Nanobody design against a Varibaculum RelE/ParE family toxin

A largely helical site that mixes nonpolar and charged side chains poses a chemical problem: a binder must shield the oily parts from water without burying a charge that has no partner. The target here is a type II toxin-antitoxin system RelE/ParE family toxin from Varibaculum, possibly a single domain of the protein, and the binder is a 114-residue nanobody. All structures and binding effects described here are computed, and none is measured.

Target sequence: MGSYLIKYSDEALQDLKNIFEYIAIQLREPVIAAAQVNRIRECIRSLEQFPARNKVVAWEPWHSLEMRQIPVDNFIAFYTIDNDTSAVNVVRVFYGKRDVQSYVRQSS

Starting nanobody: QVQLVESGGGLVQAGGSLRLSCAASGSIILYLAMGWYRQAPGKQRELVAAILSSGIIFYADSVKGRFTLSRDNAKNTVYLQMNSLKPEDTAVYYCNVFALDNYWGQGTQVTVSS

Backbone model:
Amino acid sequence: MGSYLIKYSDEALQDLKNIFEYIAIQLREPVIAAAQVNRIRECIRSLEQFPARNKVVAWEPWHSLEMRQIPVDNFIAFYTIDNDTSAVNVVRVFYGKRDVQSYVRQSS
Amino acid sequence: QVQLVESGGGLVQAGGSLRLSCAASGSIILYLAMGWYRQAPGKQRELVAAILSSGIIFYADSVKGRFTLSRDNAKNTVYLQMNSLKPEDTAVYYCNVFALDNYWGQGTQVTVSS
Repeated sequence: MGSYLIKYSDEALQDLKNIFEYIAIQLREPVIAAAQVNRIRECIRSLEQFPARNKVVAWEPWHSLEMRQIPVDNFIAFYTIDNDTSAVNVVRVFYGKRDVQSYVRQSS
Repeated sequence: QVQLVESGGGLVQAGGSLRLSCAASGSIILYLAMGWYRQAPGKQRELVAAILSSGIIFYADSVKGRFTLSRDNAKNTVYLQMNSLKPEDTAVYYCNVFALDNYWGQGTQVTVSS
């Protein structure tokens, strides 16, 4: 099986925009903002190869949805693998100290 | 694909002015910022000025008050007006579009003679 195609949800794209704008505008660090988004993007691009190397998260509801995670700095990218289409679907990118499990349960 | 077309560089005497332009074409996914970096020989590439998609503009301290970045929203084009040029402004200036992918122009030489 060759490379996987990386696809971003609209929500994941908005997460990246929010991360960039927080650092660039609120923290007044546009160079650091660009660097952070680049590191997140490069980490996600690595999922083109061997995306199953990260295990499915252990908690519901995302365990049953086969959601996986990959950490990058203080952020975590969440994704699923579609083996029928050889695609990695990036669902969200959250700050790593957020209580993601509680947030997701409230939103579902 | 995104393509950047830069223009406006050249040779100028200290105290002079130049205006750089950069037009972006193609589909831009997750447009975050557009602007200019520069790289002098033996130096790292540095941010000169950037305009965020929000309209907020940042300048390097070394160019504040001398350089003005503006954007033509209709043409997806940015302009860098460079006034009161100094020999230390001599560098290759690169247009940058920061988006989901990171796009760079070919670079335009600015040379400021004393």

Numbering runs sequentially along each chain and follows no antibody scheme. In the starting model, the binder's CDR1 loop meets target Leu13, Leu16, Lys17 and Phe20, while CDR2 covers target Phe20, Ala24, Ile25 and Pro30. CDR3 reaches target Phe20, Ala34, Val37, Asn38 and Arg41, along with Leu13 and the strand residue Tyr8. The binder's framework residue Leu47 rests on target Val31. Every replacement is in the nanobody, and each variant is made from and compared with the template, the best design up to that point.

1. Replacing phenylalanine 58 with leucine, in CDR2, gives a much poorer predicted binder. In the template, the ring lies against target Ala24 and Pro30, whereas the variant cannot be placed on the target with confidence. A flat ring probably covers these small nonpolar residues in a way that a shorter, branched side chain cannot. The starting design remains the template.

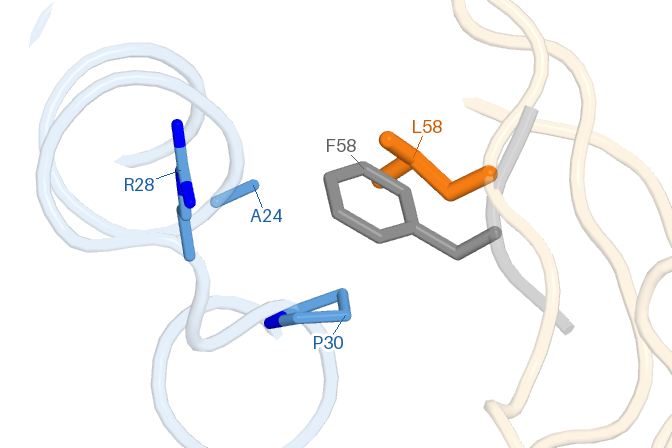
Phenylalanine 58 to leucine is shown near target Ala24, Arg28 and Pro30, with the old side chain gray, the new one orange and target residues blue, as in all the close-ups. Here and below, any dashes link polar atoms that lie close in one sampled model; the discussion ignores those that don't recur across predictions.

2. This variant changes leucine 30 to glutamine in CDR1 and phenylalanine 58 to glutamine in CDR2, and the predicted effect is strongly negative. Leu30 had nestled against target Leu13, Leu16 and Lys17, and Phe58 against target Ala24 and Pro30. With polar amides at both positions, no reliable binding pose emerges. Weaker nonpolar packing is a plausible cause, but the loss cannot be divided between the replacements, and neither is kept.

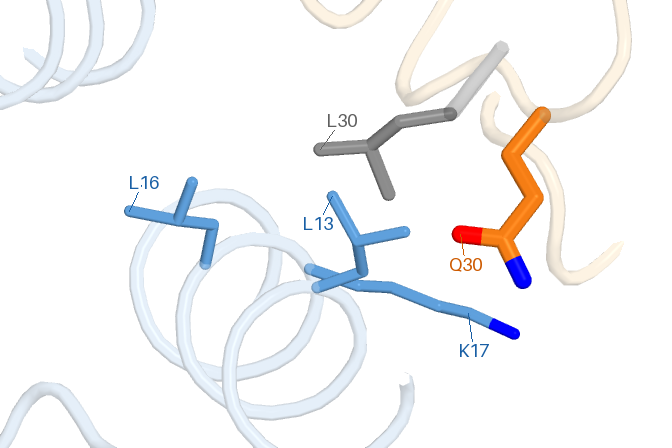
Leucine 30 to glutamine is shown with target Leu13, Leu16 and Lys17.

3. With leucine 32 changed to glutamate in CDR1, the nanobody is far less likely to bind, by the model. Leu32 sits against target Lys17 and Phe20, and the variant has no dependable pose. A nearby lysine might seem to invite an acid, but much of a lysine side chain is hydrocarbon. The position probably lies against that stem and the aromatic ring, where a carboxylate would be costly to strip of water. Leu32 stays.

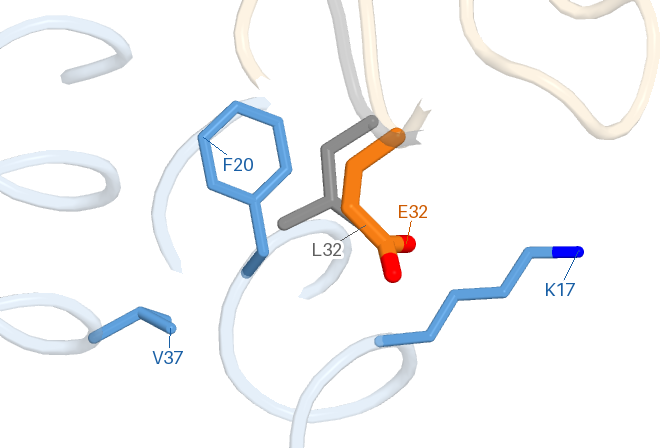
Leucine 32 to glutamate is shown with target Lys17, Phe20 and Val37.

4. Changing leucine 52 to valine, in CDR2, yields a better predicted binder. Leu52 contacts target Phe20 and Ile25. The shorter valine keeps Phe20 and lets go of Ile25 in this model, while binder Ala33 gains a contact with Phe20. Trimming the side chain without changing its nonpolar character may let the nanobody settle more closely around the target's ring. This variant becomes the template.

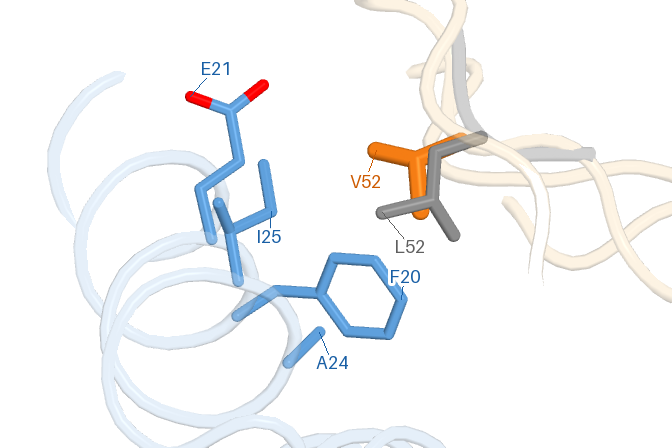
Leucine 52 to valine is shown with target Phe20, Glu21, Ala24 and Ile25.

5. The replacement of phenylalanine 98 with aspartate, in CDR3, is predicted to destabilize the complex greatly. Phe98 spans target Phe20, Ala34, Val37 and Asn38, and aspartate exchanges all of this for a salt bridge with target Arg41. Elsewhere, binder Ser53 gains a hydrogen bond to target Glu21, and binder Leu30 loses target Leu16. The new polar contacts apparently cannot repay the loss of a large ring in a mostly hydrophobic part of the site. The template keeps Phe98.

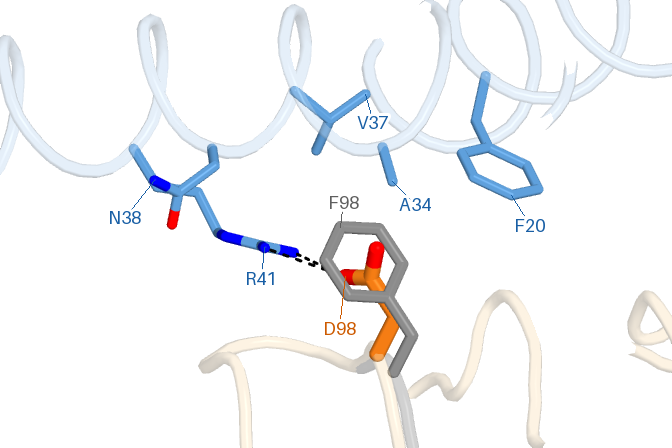
Phenylalanine 98 to aspartate is shown with target Phe20, Ala34, Val37, Asn38 and Arg41.

6. Changing aspartate 101 to glutamate, in CDR3, leaves predicted binding about the same. Aspartate only grazes target Arg41, and the longer glutamate reaches it to form a salt bridge. At the same time, the backbone of binder Ala99 loses its hydrogen bond to that arginine. One polar interaction seems to be traded for another of similar worth, and the template is unchanged.

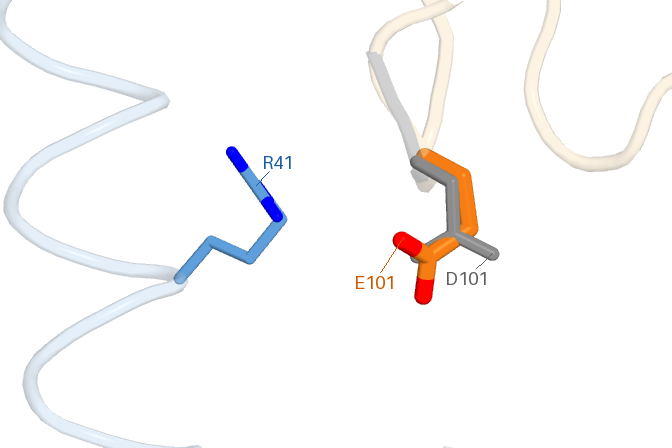
Aspartate 101 to glutamate is shown with target Arg41.

7. A variant changing leucine 30 to glycine scores below the template. The leucine covers target Leu13, Leu16 and Lys17, whereas glycine, with no side chain, makes only a glancing contact with Leu13. Binder Ser53 picks up a hydrogen bond to target Glu21, and binder Phe58 adds target Ile25. These gains in CDR2 do not appear to make up for uncovering the target's leucines, so Leu30 is retained.

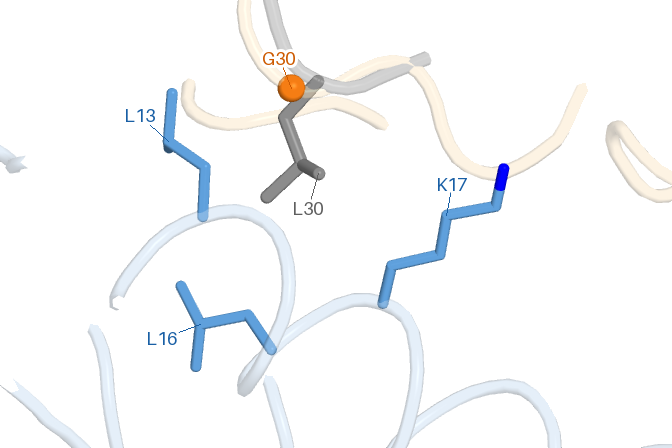
Leucine 30 to glycine is shown with target Leu13, Leu16 and Lys17.

8. For leucine 32 to phenylalanine, the predicted effect is large and negative. The ring keeps target Lys17 and Phe20 and extends to Leu16 and Val37, but binder Leu30 loses its own contact with Leu16. The added bulk may crowd its neighbor, so touching more of the target need not mean fitting it better. Together with the glutamate result, this suggests that position 32 needs a side chain that is both nonpolar and moderate in size. Leucine remains in place.

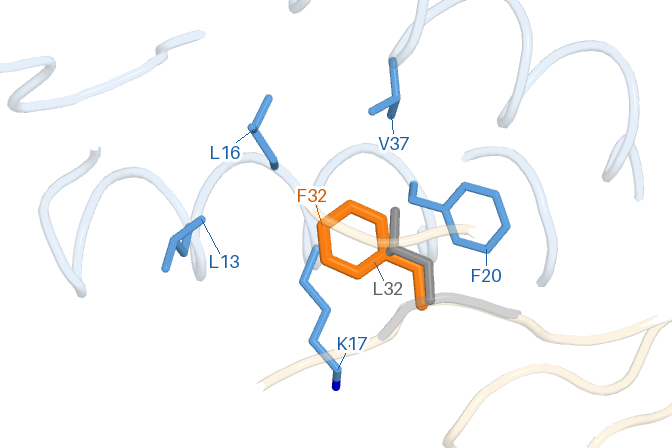
Leucine 32 to phenylalanine is shown with target Leu13, Leu16, Lys17, Phe20 and Val37.

9. Combining serine 54 to arginine in CDR2 with leucine 100 to glutamine in CDR3 makes a far poorer predicted binder. Ser54 only brushes target Ile25, while Leu100 lies against target Tyr8 and Leu13 and hydrogen-bonds through its backbone to target Arg41. The model finds no trustworthy arrangement for the variant. An amide on that nonpolar patch could be responsible, as could a bulky charge beside Ile25, but the pair cannot be separated. Neither replacement is carried forward.

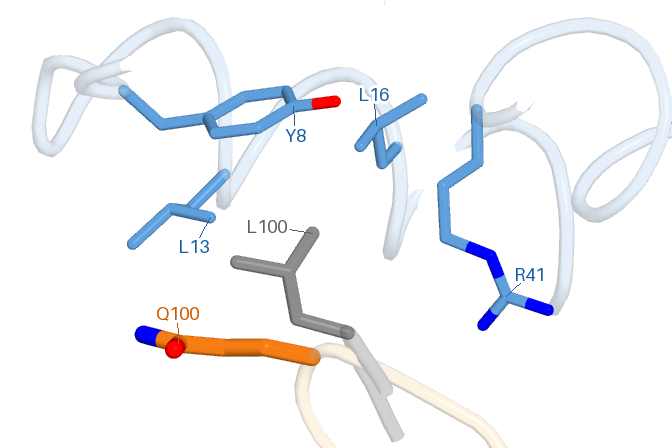
Leucine 100 to glutamine is shown with target Tyr8, Leu13, Leu16 and Arg41, with the variant laid onto the template's pose.

10. With isoleucine 29 changed to arginine in CDR1 and serine 53 to asparagine in CDR2, the design is less likely to bind, by the model. Ile29 has only slight contact with target Leu13, and the arginine instead hydrogen-bonds to the backbone of target Tyr8. Ser53 skims target Lys17 and Glu21, and asparagine skims only Lys17. Binder Phe58 also loses target Ala24, which may outweigh the new hydrogen bond, although neither replacement can be singled out as the cause. The template stands.

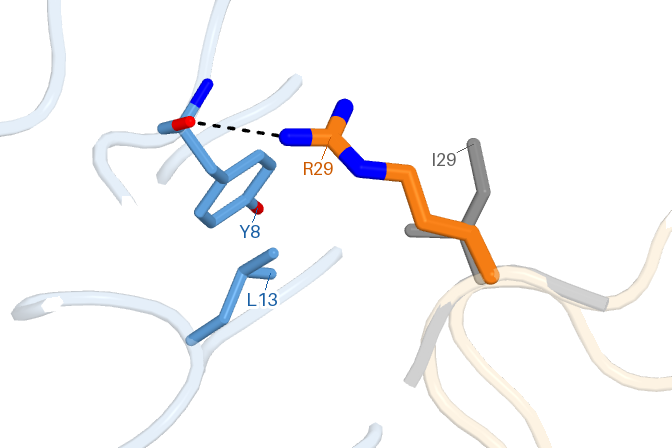
Isoleucine 29 to arginine is shown with target Tyr8 and Leu13.

11. The single replacement of isoleucine 29 with phenylalanine scores far below the template. The light touch on target Leu13 disappears, and the ring finds no lasting contact of its own. Next door, binder Leu30 loses target Leu13 and Leu16. Ile29 may therefore matter mainly for shaping CDR1 so that Leu30 reaches the helix, and it is kept.

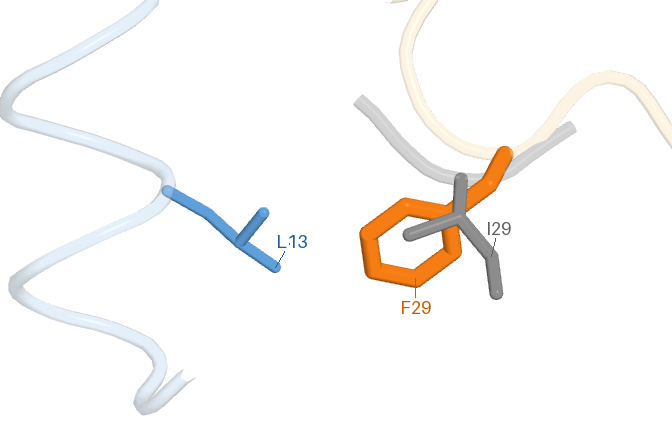
Isoleucine 29 to phenylalanine is shown with target Leu13.

12. Phenylalanine 58 to leucine, now on the template carrying Val52, is predicted to destabilize the complex severely. The ring's contacts with target Ala24 and Pro30 again give way to an uncertain pose. The predicted benefit of Val52 does not appear to make the aromatic side chain dispensable, and Phe58 stays.

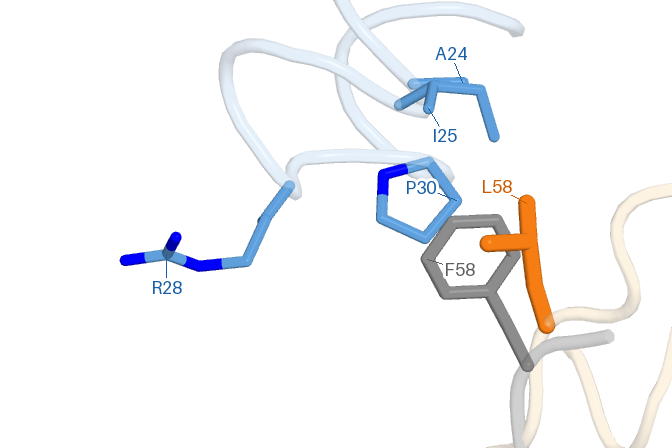
Phenylalanine 58 to leucine is shown with target Ala24, Ile25, Arg28 and Pro30.

13. Pairing isoleucine 56 to threonine in CDR2 with aspartate 101 to glutamate in CDR3 has a positive predicted effect. Ile56 rests on target Ile25, which the smaller, more polar threonine only just reaches. Position 101 goes from a marginal contact with target Arg41 to a salt bridge with target Arg45, a different partner from that in variant 6. Glutamate alone made no real difference there, so the gain may come from threonine or from the combination, but threonine is not tested alone. Both replacements enter the template.

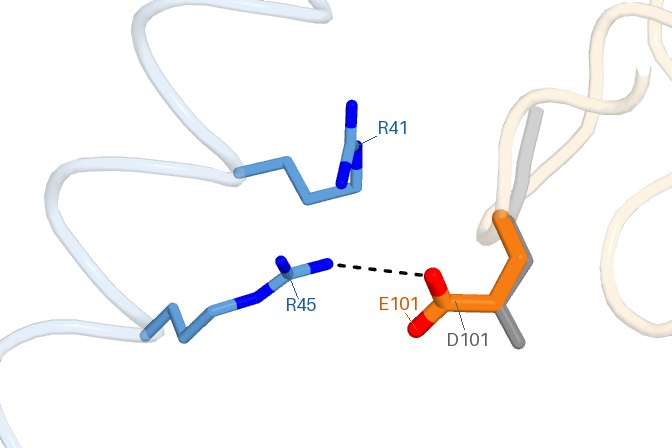
Aspartate 101 to glutamate is shown with target Arg41 and Arg45.

14. On the template carrying Val52, Thr56 and Glu101, phenylalanine 58 to leucine gives a much poorer predicted binder. Phe58 still covers target Ala24 and Pro30, and without it the model cannot settle on a pose. The same result on different templates strengthens the inference that this patch needs the breadth of a ring, with hydrophobicity alone being insufficient. The replacement is not adopted.

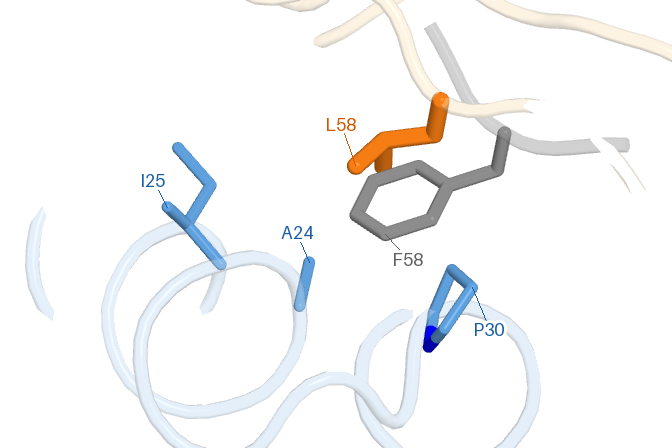
Phenylalanine 58 to leucine is shown with target Ala24, Ile25 and Pro30.

15. Replacing leucine 100 with tyrosine makes the nanobody much less likely to bind, by the model. Tyrosine keeps the contacts with target Tyr8 and Leu13 and the backbone hydrogen bond to target Arg41, so the contacts do not explain the drop. A larger, stiffer side chain with a polar tip may fit less comfortably, but that is conjecture. The template retains Leu100.

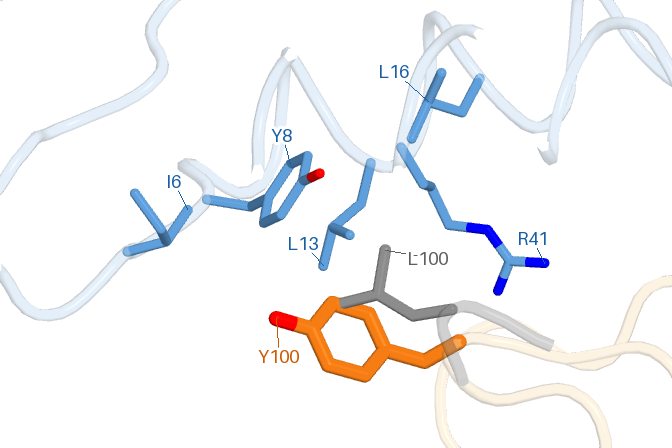
Leucine 100 to tyrosine is shown with target Ile6, Tyr8, Leu13, Leu16 and Arg41.

16. Changing tyrosine 31 to leucine, in CDR1, is predicted to stabilize the complex. Neither side chain makes a persistent contact with the target, although binder Thr56 now sits more firmly against target Ile25. Any benefit is presumably indirect, perhaps through loop shape, and the contacts do not establish how it arises. Leu31 is carried forward.

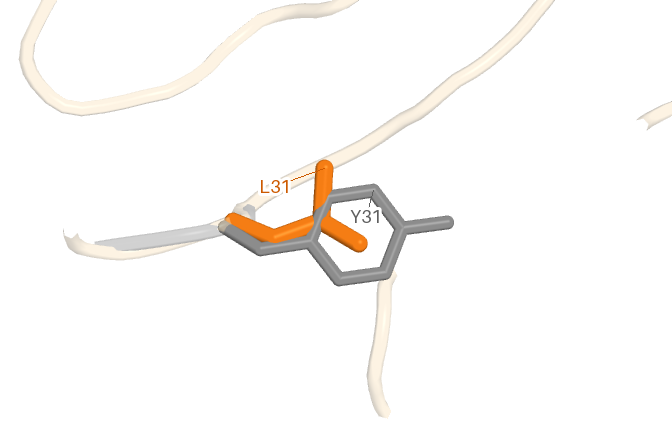
Tyrosine 31 to leucine is shown, with no target residue close enough to be drawn.

The best design overall is variant 16, which differs from the start by tyrosine 31 to leucine, leucine 52 to valine, isoleucine 56 to threonine and aspartate 101 to glutamate. It is a far better predicted binder than the starting nanobody, and its interface is modelled with confidence.

Final nanobody: QVQLVESGGGLVQAGGSLRLSCAASGSIILLLAMGWYRQAPGKQRELVAAIVSSGTIFYADSVKGRFTLSRDNAKNTVYLQMNSLKPEDTAVYYCNVFALENYWGQGTQVTVSS

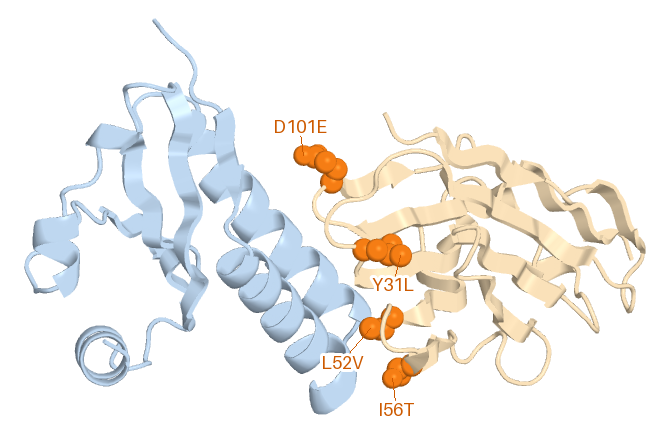
The whole final complex is shown with the target pale blue, the binder pale orange and the side chains that differ from the start as orange spheres.

For this target, the predictions favor a closely fitted nonpolar surface built around target Phe20, which binder Leu32, Ala33, Val52 and Phe98 surround. They favor phenylalanine at binder position 98, reaching across to target Ala34, Val37 and Asn38, and at position 58, over target Ala24 and Pro30. Leucine is the preferred side chain among those tried at position 32, at position 30 against target Leu13 and Leu16, and at position 100 against target Tyr8 and Leu13. Binder Leu47 continues to cover target Val31, though no variant tests it.

Around that core, the predictions favor the smaller valine at binder position 52, which regains target Ile25 in the final model, and Thr56 together with Glu101, whose charge pairs with target Arg45. Isoleucine at position 29 and leucine at position 31 appear to help indirectly. The predictions argue against acids at positions 32 and 98, aromatic rings at 29, 32 and 100, and giving up the ring at 58 or the side chain at 30. In these models, a new salt bridge or hydrogen bond does not make up for lost nonpolar packing in the core.